Student: The target is YedF, a sulfurtransferase-like selenium metabolism protein from an unclassified Campylobacter: MKIDYSITLLGEPCPYPAIVANEAINKLKSGEVLEIISDCPQSINGIVPDMKKLGHSCEVVQNGSVLGFYITKS

The starting design is a 74-residue minibinder: SKAAKLKKLLKENPEAAEELAKAFKETGLGKLFEKFLSSSSSESAASAVLIIFKLFSKEEPPLRELYEKVMADE

Predicted complex (target, then binder):
């Protein structure tokens, strides 16, 4: 999988991963992939529903306390 | 190094610094940008700010000019 933009937000508190994902995805072209790395558990509840509402695909990968979000701009 | 170069260029160009700060504040990321400016040891804030700055530079010619200076190899 080609990742076009990767933003690492380890140690950043919970509204920021979702805010960053929403702002970054708006600036991508159709088909581009955005990776968001977060260690805030509530980021799933912010990012996944937001991307579904916007119509973008969002795959979540978890490795311990670290969450990777792979968002493909629709 | 790219983060340090950006901070240096922002100090040298207050007008560009104001425009970039405005862009971050308008998207709800003002606190992340302030953390970047105030802390040299926050690698996550620096990494995130640089990627978001790249994305802003696609839409704003003055920010694109600044971004190109930051990324120039010397």
């Amino acid at each position: 999988m080609k990742i076009d933009y990767s933003i690492t937000l380890l140690g950043e508190p919970c509204p920021y991963p979702a805010i960053v994902a929403n702002e970054a995805i708006n600036k991508l072209k159709s088909g581009e992939v955005l990776e968001i790395i977060s260690d805030c558990p509530q980021s799933i509840n912010g990012i996944v529903p937001d991307m579904k509402k916007l119509g973008h695909s969002c795959e979540v990968v978890q490795n311990g306390s670290v969450l990777g979000f792979y968002i493909t701009k629709s | 190094s790219k983060a340090a170069k950006l901070k240096k260029l922002l100090k040298e160009n207050p007008e560009a610094a104001e425009e970039l700060a405005k862009a971050f504040k308008e998207t709800g990321l003002g606190k992340l940008f302030e953390k970047f400016l105030s802390s040299s040891s926050s690698e996550s804030a620096a990494s995130a700010v640089l990627i978001i700055f790249k994305l802003f530079s696609k839409e704003e010619p003055p920010l694109r000019e600044l971004y190109e200076k930051v990324m120039a190899d010397e």

Where do they meet?

Tutor: The site spans a helical face of the target (Tyr16, Ile19, Val20, Glu23, Ala24, Lys27), a strand from Tyr5 to Thr8, and loop residues including Leu9, Glu12 and Leu28. The binder mainly uses helices 3 and 4. All structures and binding effects here are computed, not measured.

Student: What are the binder edits Gly28 to Asn and Phe56 to Val likely to do to binding?

Tutor: Likely nothing. Asn28, in a loop, only grazes the target, as glycine does, and Val56 rests on target Lys27 like the phenylalanine. We keep the starting design.

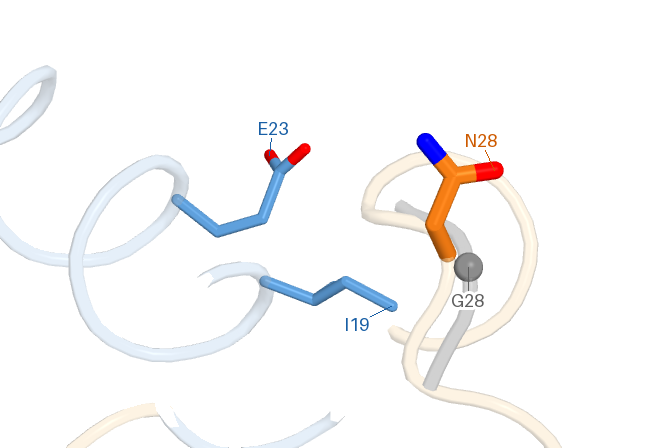
Gly28 to Asn near target Ile19 and Glu23, with the old side chain gray, the new one orange and target residues blue. These views use one predicted model apiece and draw its polar contacts as dashes; only those that persist from model to model count as bonds in the text.

Student: Any binding penalty from Leu32 to Phe with Ser57 to Ala?

Tutor: None; the prediction is a bonus, making this the best design so far. On helix 3, Leu32 touches target Glu12, while Phe32 also reaches target Leu9. Position 57 has no steady contact either way, so the larger hydrophobic surface of the ring is the likelier cause.

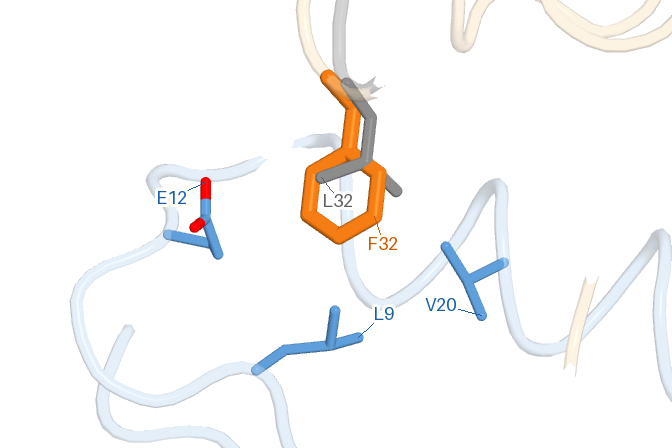
Leu32 to Phe with target Leu9, Glu12 and Val20.

Student: Verdict on Lys35 to Ile, Ala45 to Leu and Phe56 to Tyr?

Tutor: Predicted to be severely detrimental. No reliable bound structure emerges. Isoleucine cannot replace Lys35's salt bridge to target Glu12, and Leu45 might crowd that glutamate, but none of the three edits can be singled out.

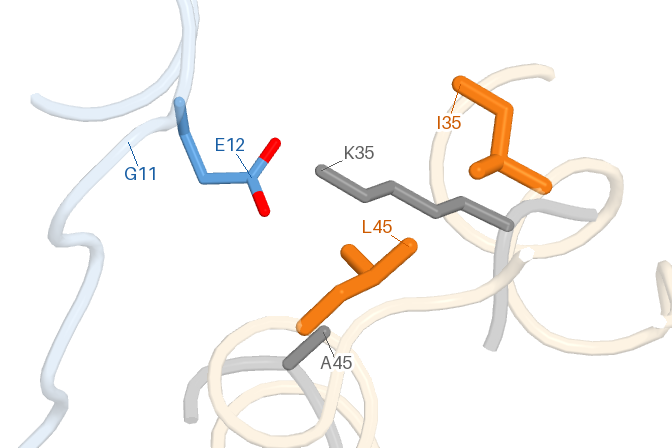
Ala45 to Leu and Lys35 to Ile near target Gly11 and Glu12.

Student: I only have budget for variants that improve binding. Does Phe32 to Tyr with Ile51 to Gln qualify?

Tutor: It doesn't; predicted binding goes down. Tyr32 trades target Leu9 for Tyr16. On helix 4, Ile51 lies against target Tyr5 and Ile7, whereas Gln51 only skims the strand. Both edits add polarity at hydrophobic contacts, so either could be responsible.

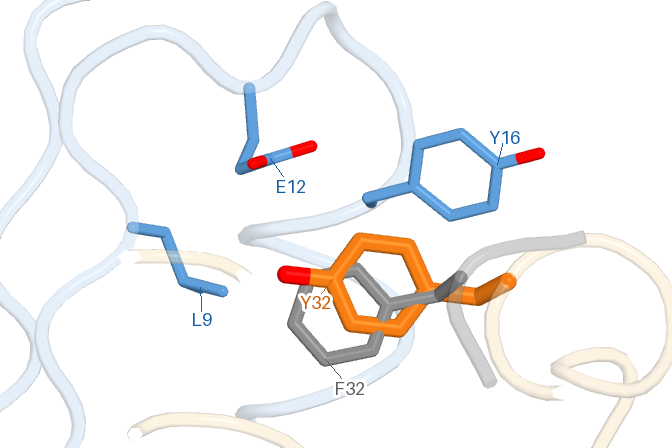
Phe32 to Tyr with target Leu9, Glu12 and Tyr16.

Student: Do Thr27 to Ala and Ile52 to Leu render the binder less effective?

Tutor: No, more effective in the prediction, and both are carried forward. Ala27, on helix 2, keeps threonine's contact with target Glu23. Leu52 retains target Val20 and adds Ala24, perhaps fitting the helical face better, though the edits share the credit.

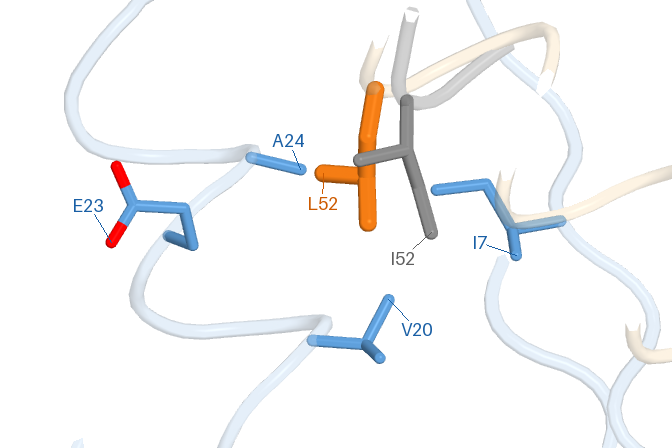
Ile52 to Leu with target Ile7, Val20, Glu23 and Ala24.

Student: What are Ser42 to Ala and Ser44 to Val likely to do?

Tutor: Likely nothing, so neither is kept. Both serines lose hydrogen bonds to target Glu12, and position 44 also loses one to the target's Leu10 backbone. Val44 nestles against target Leu9 and Leu10, which may compensate.

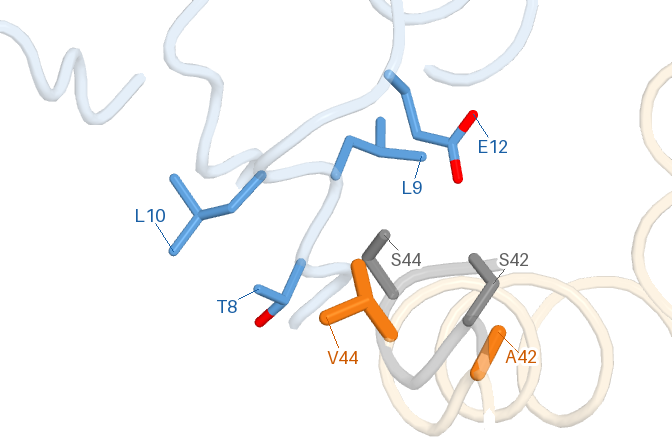
Ser44 to Val and Ser42 to Ala near target Thr8, Leu9, Leu10 and Glu12.

Student: Any penalty from Ser42 to Pro with Leu55 to Ile?

Tutor: Yes, a large predicted penalty. Leu55 sits among target Tyr5, Ala24, Lys27 and Leu28; Ile55 holds only Ala24 and Lys27, and binder residues 51 and 54 also let go of Tyr5. Isoleucine's branch near the backbone may fit poorly. Pro42 loses the bond to target Glu12, which the previous step tolerates, but it could also distort its loop.

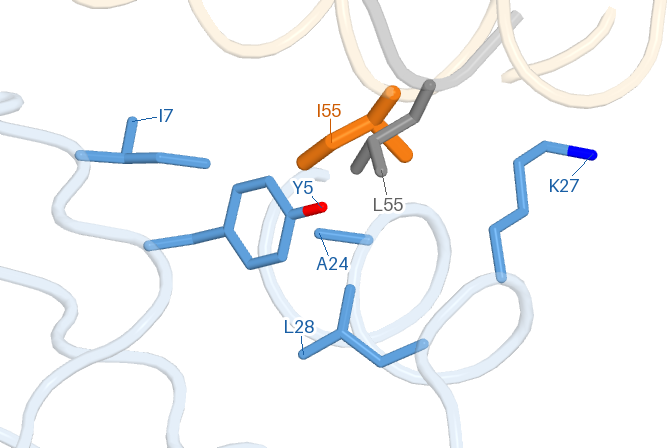
Leu55 to Ile with target Tyr5, Ile7, Ala24, Lys27 and Leu28.

Student: Verdict on Ala27 to Val, Ile51 to Met and Glu59 to Gln?

Tutor: Detrimental, by prediction. Val27 and Met51 keep their predecessors' partners, but neutral Gln59 gives up a salt bridge to target Lys27. That is a plausible cost, though not an isolated one.

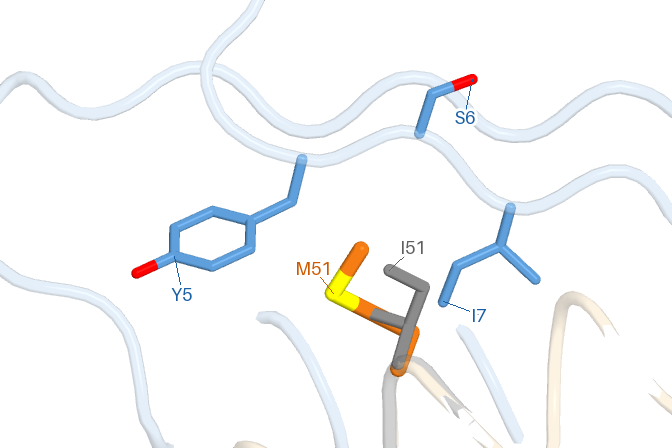
Ile51 to Met with target Tyr5, Ser6 and Ile7.

Student: Would Ser41 to Pro, Phe56 to Asp and Lys58 to Arg earn a place in my budget?

Tutor: They would; predicted binding goes up, giving a new best design so far. Asp56 forms a salt bridge with target Lys27, where phenylalanine only packs. Arg58 keeps lysine's hydrogen bond to target Tyr5 and adds contacts with the target's Lys27 backbone, Lys29 and Glu32, the last a salt bridge. Pro41 has no steady contact. Better charge matching probably helps.

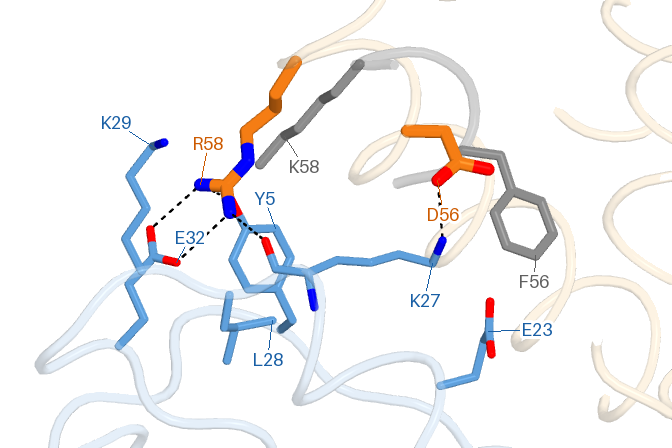
Lys58 to Arg and Phe56 to Asp with target Tyr5, Glu23, Lys27, Leu28, Lys29 and Glu32.

Student: Do Ser44 to Leu, Ile51 to Gln and Leu55 to Ile make the binder less effective?

Tutor: Yes, far less effective in the model. Leu44 cannot hydrogen-bond to target Glu12. Gln51 bonds to the target's Ser6 backbone but leaves Tyr5, and binder Ser47 loses its hold on target Thr8. Ile55 keeps all of leucine's partners this time, so lost contacts at 55 don't explain the drop.

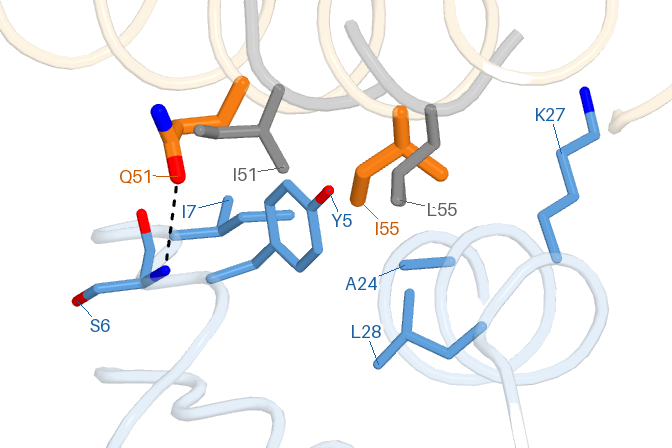
Leu55 to Ile and Ile51 to Gln with target Tyr5, Ser6, Ile7, Ala24, Lys27 and Leu28.

Student: What are Ser47 to Ile, Leu55 to Lys and Arg58 to His likely to do to binding?

Tutor: Likely diminish it greatly; the model cannot place this binder with confidence. Ile47 lacks the hydroxyl for bonding to the target's Thr8 backbone, Lys55 brings charge to a largely hydrophobic patch, and histidine lacks arginine's reach. Any of these could contribute.

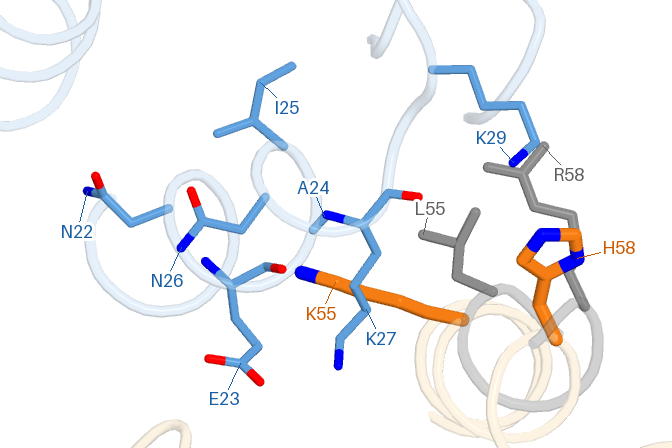
Leu55 to Lys and Arg58 to His, laid onto the earlier design's pose, near target Asn22 through Lys27 and Lys29.

Student: Any penalty from Ala27 to Thr with Arg58 to Lys?

Tutor: Yes, a penalty is predicted. Both restore starting residues. Thr27 still touches target Glu23, but Lys58 keeps only the bond to target Tyr5. This suggests that arginine's branched, charged tip serves several partners better, although Thr27 may share the blame.

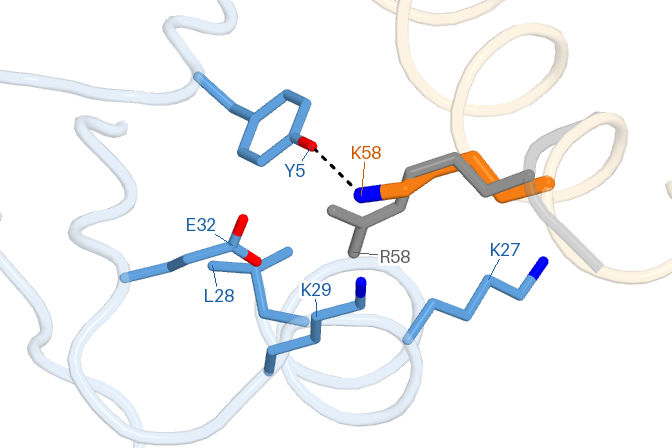
Arg58 to Lys with target Tyr5, Lys27, Leu28, Lys29 and Glu32.

Student: Verdict on Ala48 to Glu, Ile51 to His and Arg58 to Lys?

Tutor: Strongly detrimental in the prediction, with no dependable complex to inspect. Earlier designs dock with Lys58, so suspicion falls more on the others. Glu48 puts bulk and charge where alanine brushes target Ile7 and Leu9, and His51 sets a polar ring beside that same Ile7.

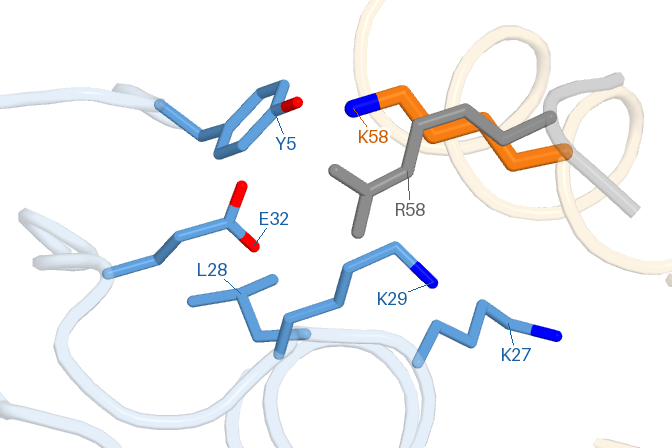
Arg58 to Lys, laid onto the earlier design's pose, with target Tyr5, Lys27, Leu28, Lys29 and Glu32.

Student: Does Leu29 to Ile with Ile51 to Thr qualify for my budget?

Tutor: It qualifies; predicted binding rises, and this becomes the best design so far. Thr51 keeps target Tyr5 and Ile7 while adding a hydrogen bond to the Ser6 backbone, so it seems to suit both the oily side chains and the polar backbone of this strand. Ile29 keeps target Ile19 but leaves Val20 and Glu23, and binder Phe32 now reaches Val20. Either edit could drive the gain.

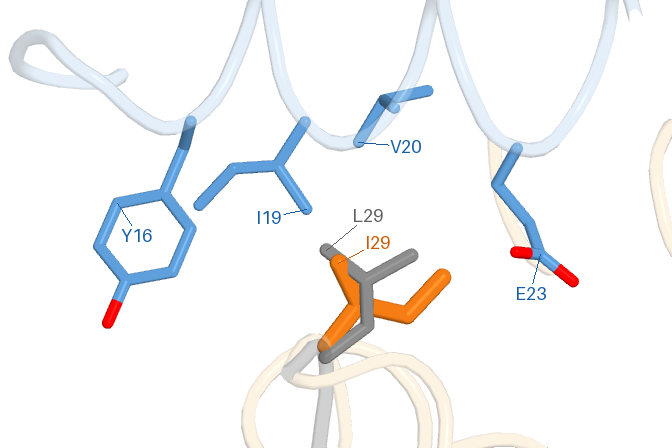
Leu29 to Ile with target Tyr16, Ile19, Val20 and Glu23.

Student: Do Ser47 to Gln and Glu59 to Asp render the binder less effective?

Tutor: Yes, much less, as modelled. Gln47 keeps serine's bond to the target's Thr8 backbone and adds one to Ser6. But the shorter Asp59 loses a salt bridge to target Lys29, binder Lys31 loses target Glu12 and Tyr16, and binder Asp56 lies near the like-charged target Glu23. An extra hydrogen bond apparently cannot offset those changes.

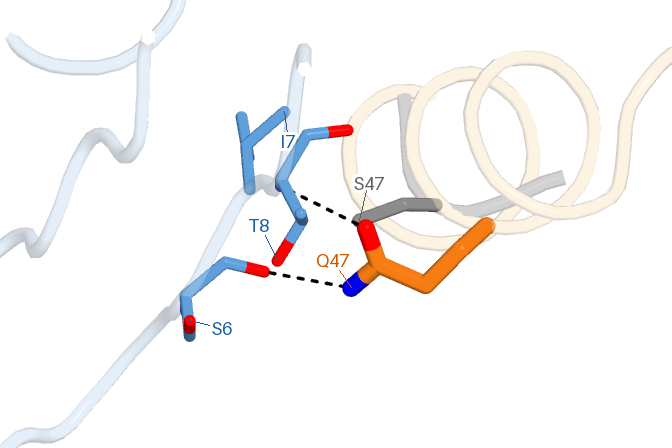
Ser47 to Gln with target Ser6, Ile7 and Thr8.

Student: What are Phe32 to Met and Ala45 to Val likely to do?

Tutor: Likely weaken binding sharply. Phe32 by now spans target Leu9, Glu12, Tyr16 and Val20; Met32 reaches only the last two. Val45 edges up to target Glu12, which loses its bonds to binder Lys31 and Ser44. The missing ring, crowding by valine, or both may unsettle this corner.

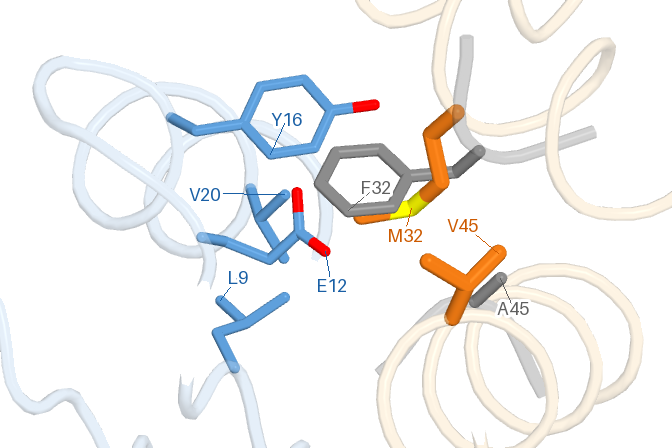
Phe32 to Met and Ala45 to Val with target Leu9, Glu12, Tyr16 and Val20.

Student: Any penalty from Leu37 to Met, Ser44 to Gly and Lys54 to Ile?

Tutor: Yes, the prediction shows one. Position 37 stays clear of the target. Gly44 loses serine's packing and its bond to target Glu12, though binder Ser42 picks one up, and Ile54 hardly reaches target Tyr5, which lysine lies against. Thinner packing is a plausible cause.

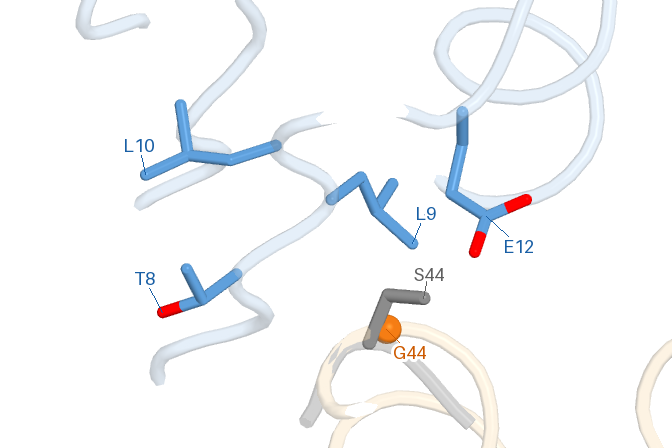
Ser44 to Gly with target Thr8, Leu9, Leu10 and Glu12.

Student: Which design comes out best overall?

Tutor: The one from the step introducing Ile29 and Thr51, which also carries Ala27, Phe32, Pro41, Leu52, Asp56, Ala57 and Arg58. It is predicted to bind far better than the start, with a confidently modelled interface: SKAAKLKKLLKENPEAAEELAKAFKEAGIGKFFEKFLSSSPSESAASAVLTLFKLDAREEPPLRELYEKVMADE

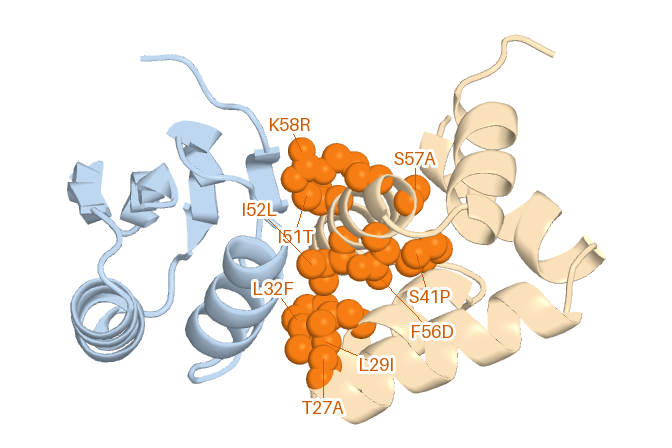
The final complex, with the target pale blue, the binder pale orange and side chains that differ from the start as orange spheres.

Student: So what does this target want from a binder?

Tutor: The edits come in groups, so single preferences are inferences. The predictions favor a hydrophobic center: Phe32 across target Leu9, Tyr16 and Val20, Ile29 on target Ile19, and leucines at 52 and 55 around target Ala24. Along the strand, they favor small hydroxyl residues, Ser47 and Thr51, that bond to the target's backbone, with Lys54 resting on target Tyr5.

At the rim, they favor complementary polar and charged groups: binder Lys31, Lys35 and Ser44 for target Glu12, Asp56 for target Lys27, Glu59 for target Lys29, and Arg58 for target Tyr5 and Glu32. They argue against replacing Phe32 or Leu55, enlarging the alanines at 45 and 48, putting glutamine or histidine at 51, and shortening or neutralizing the side chains that form those salt bridges.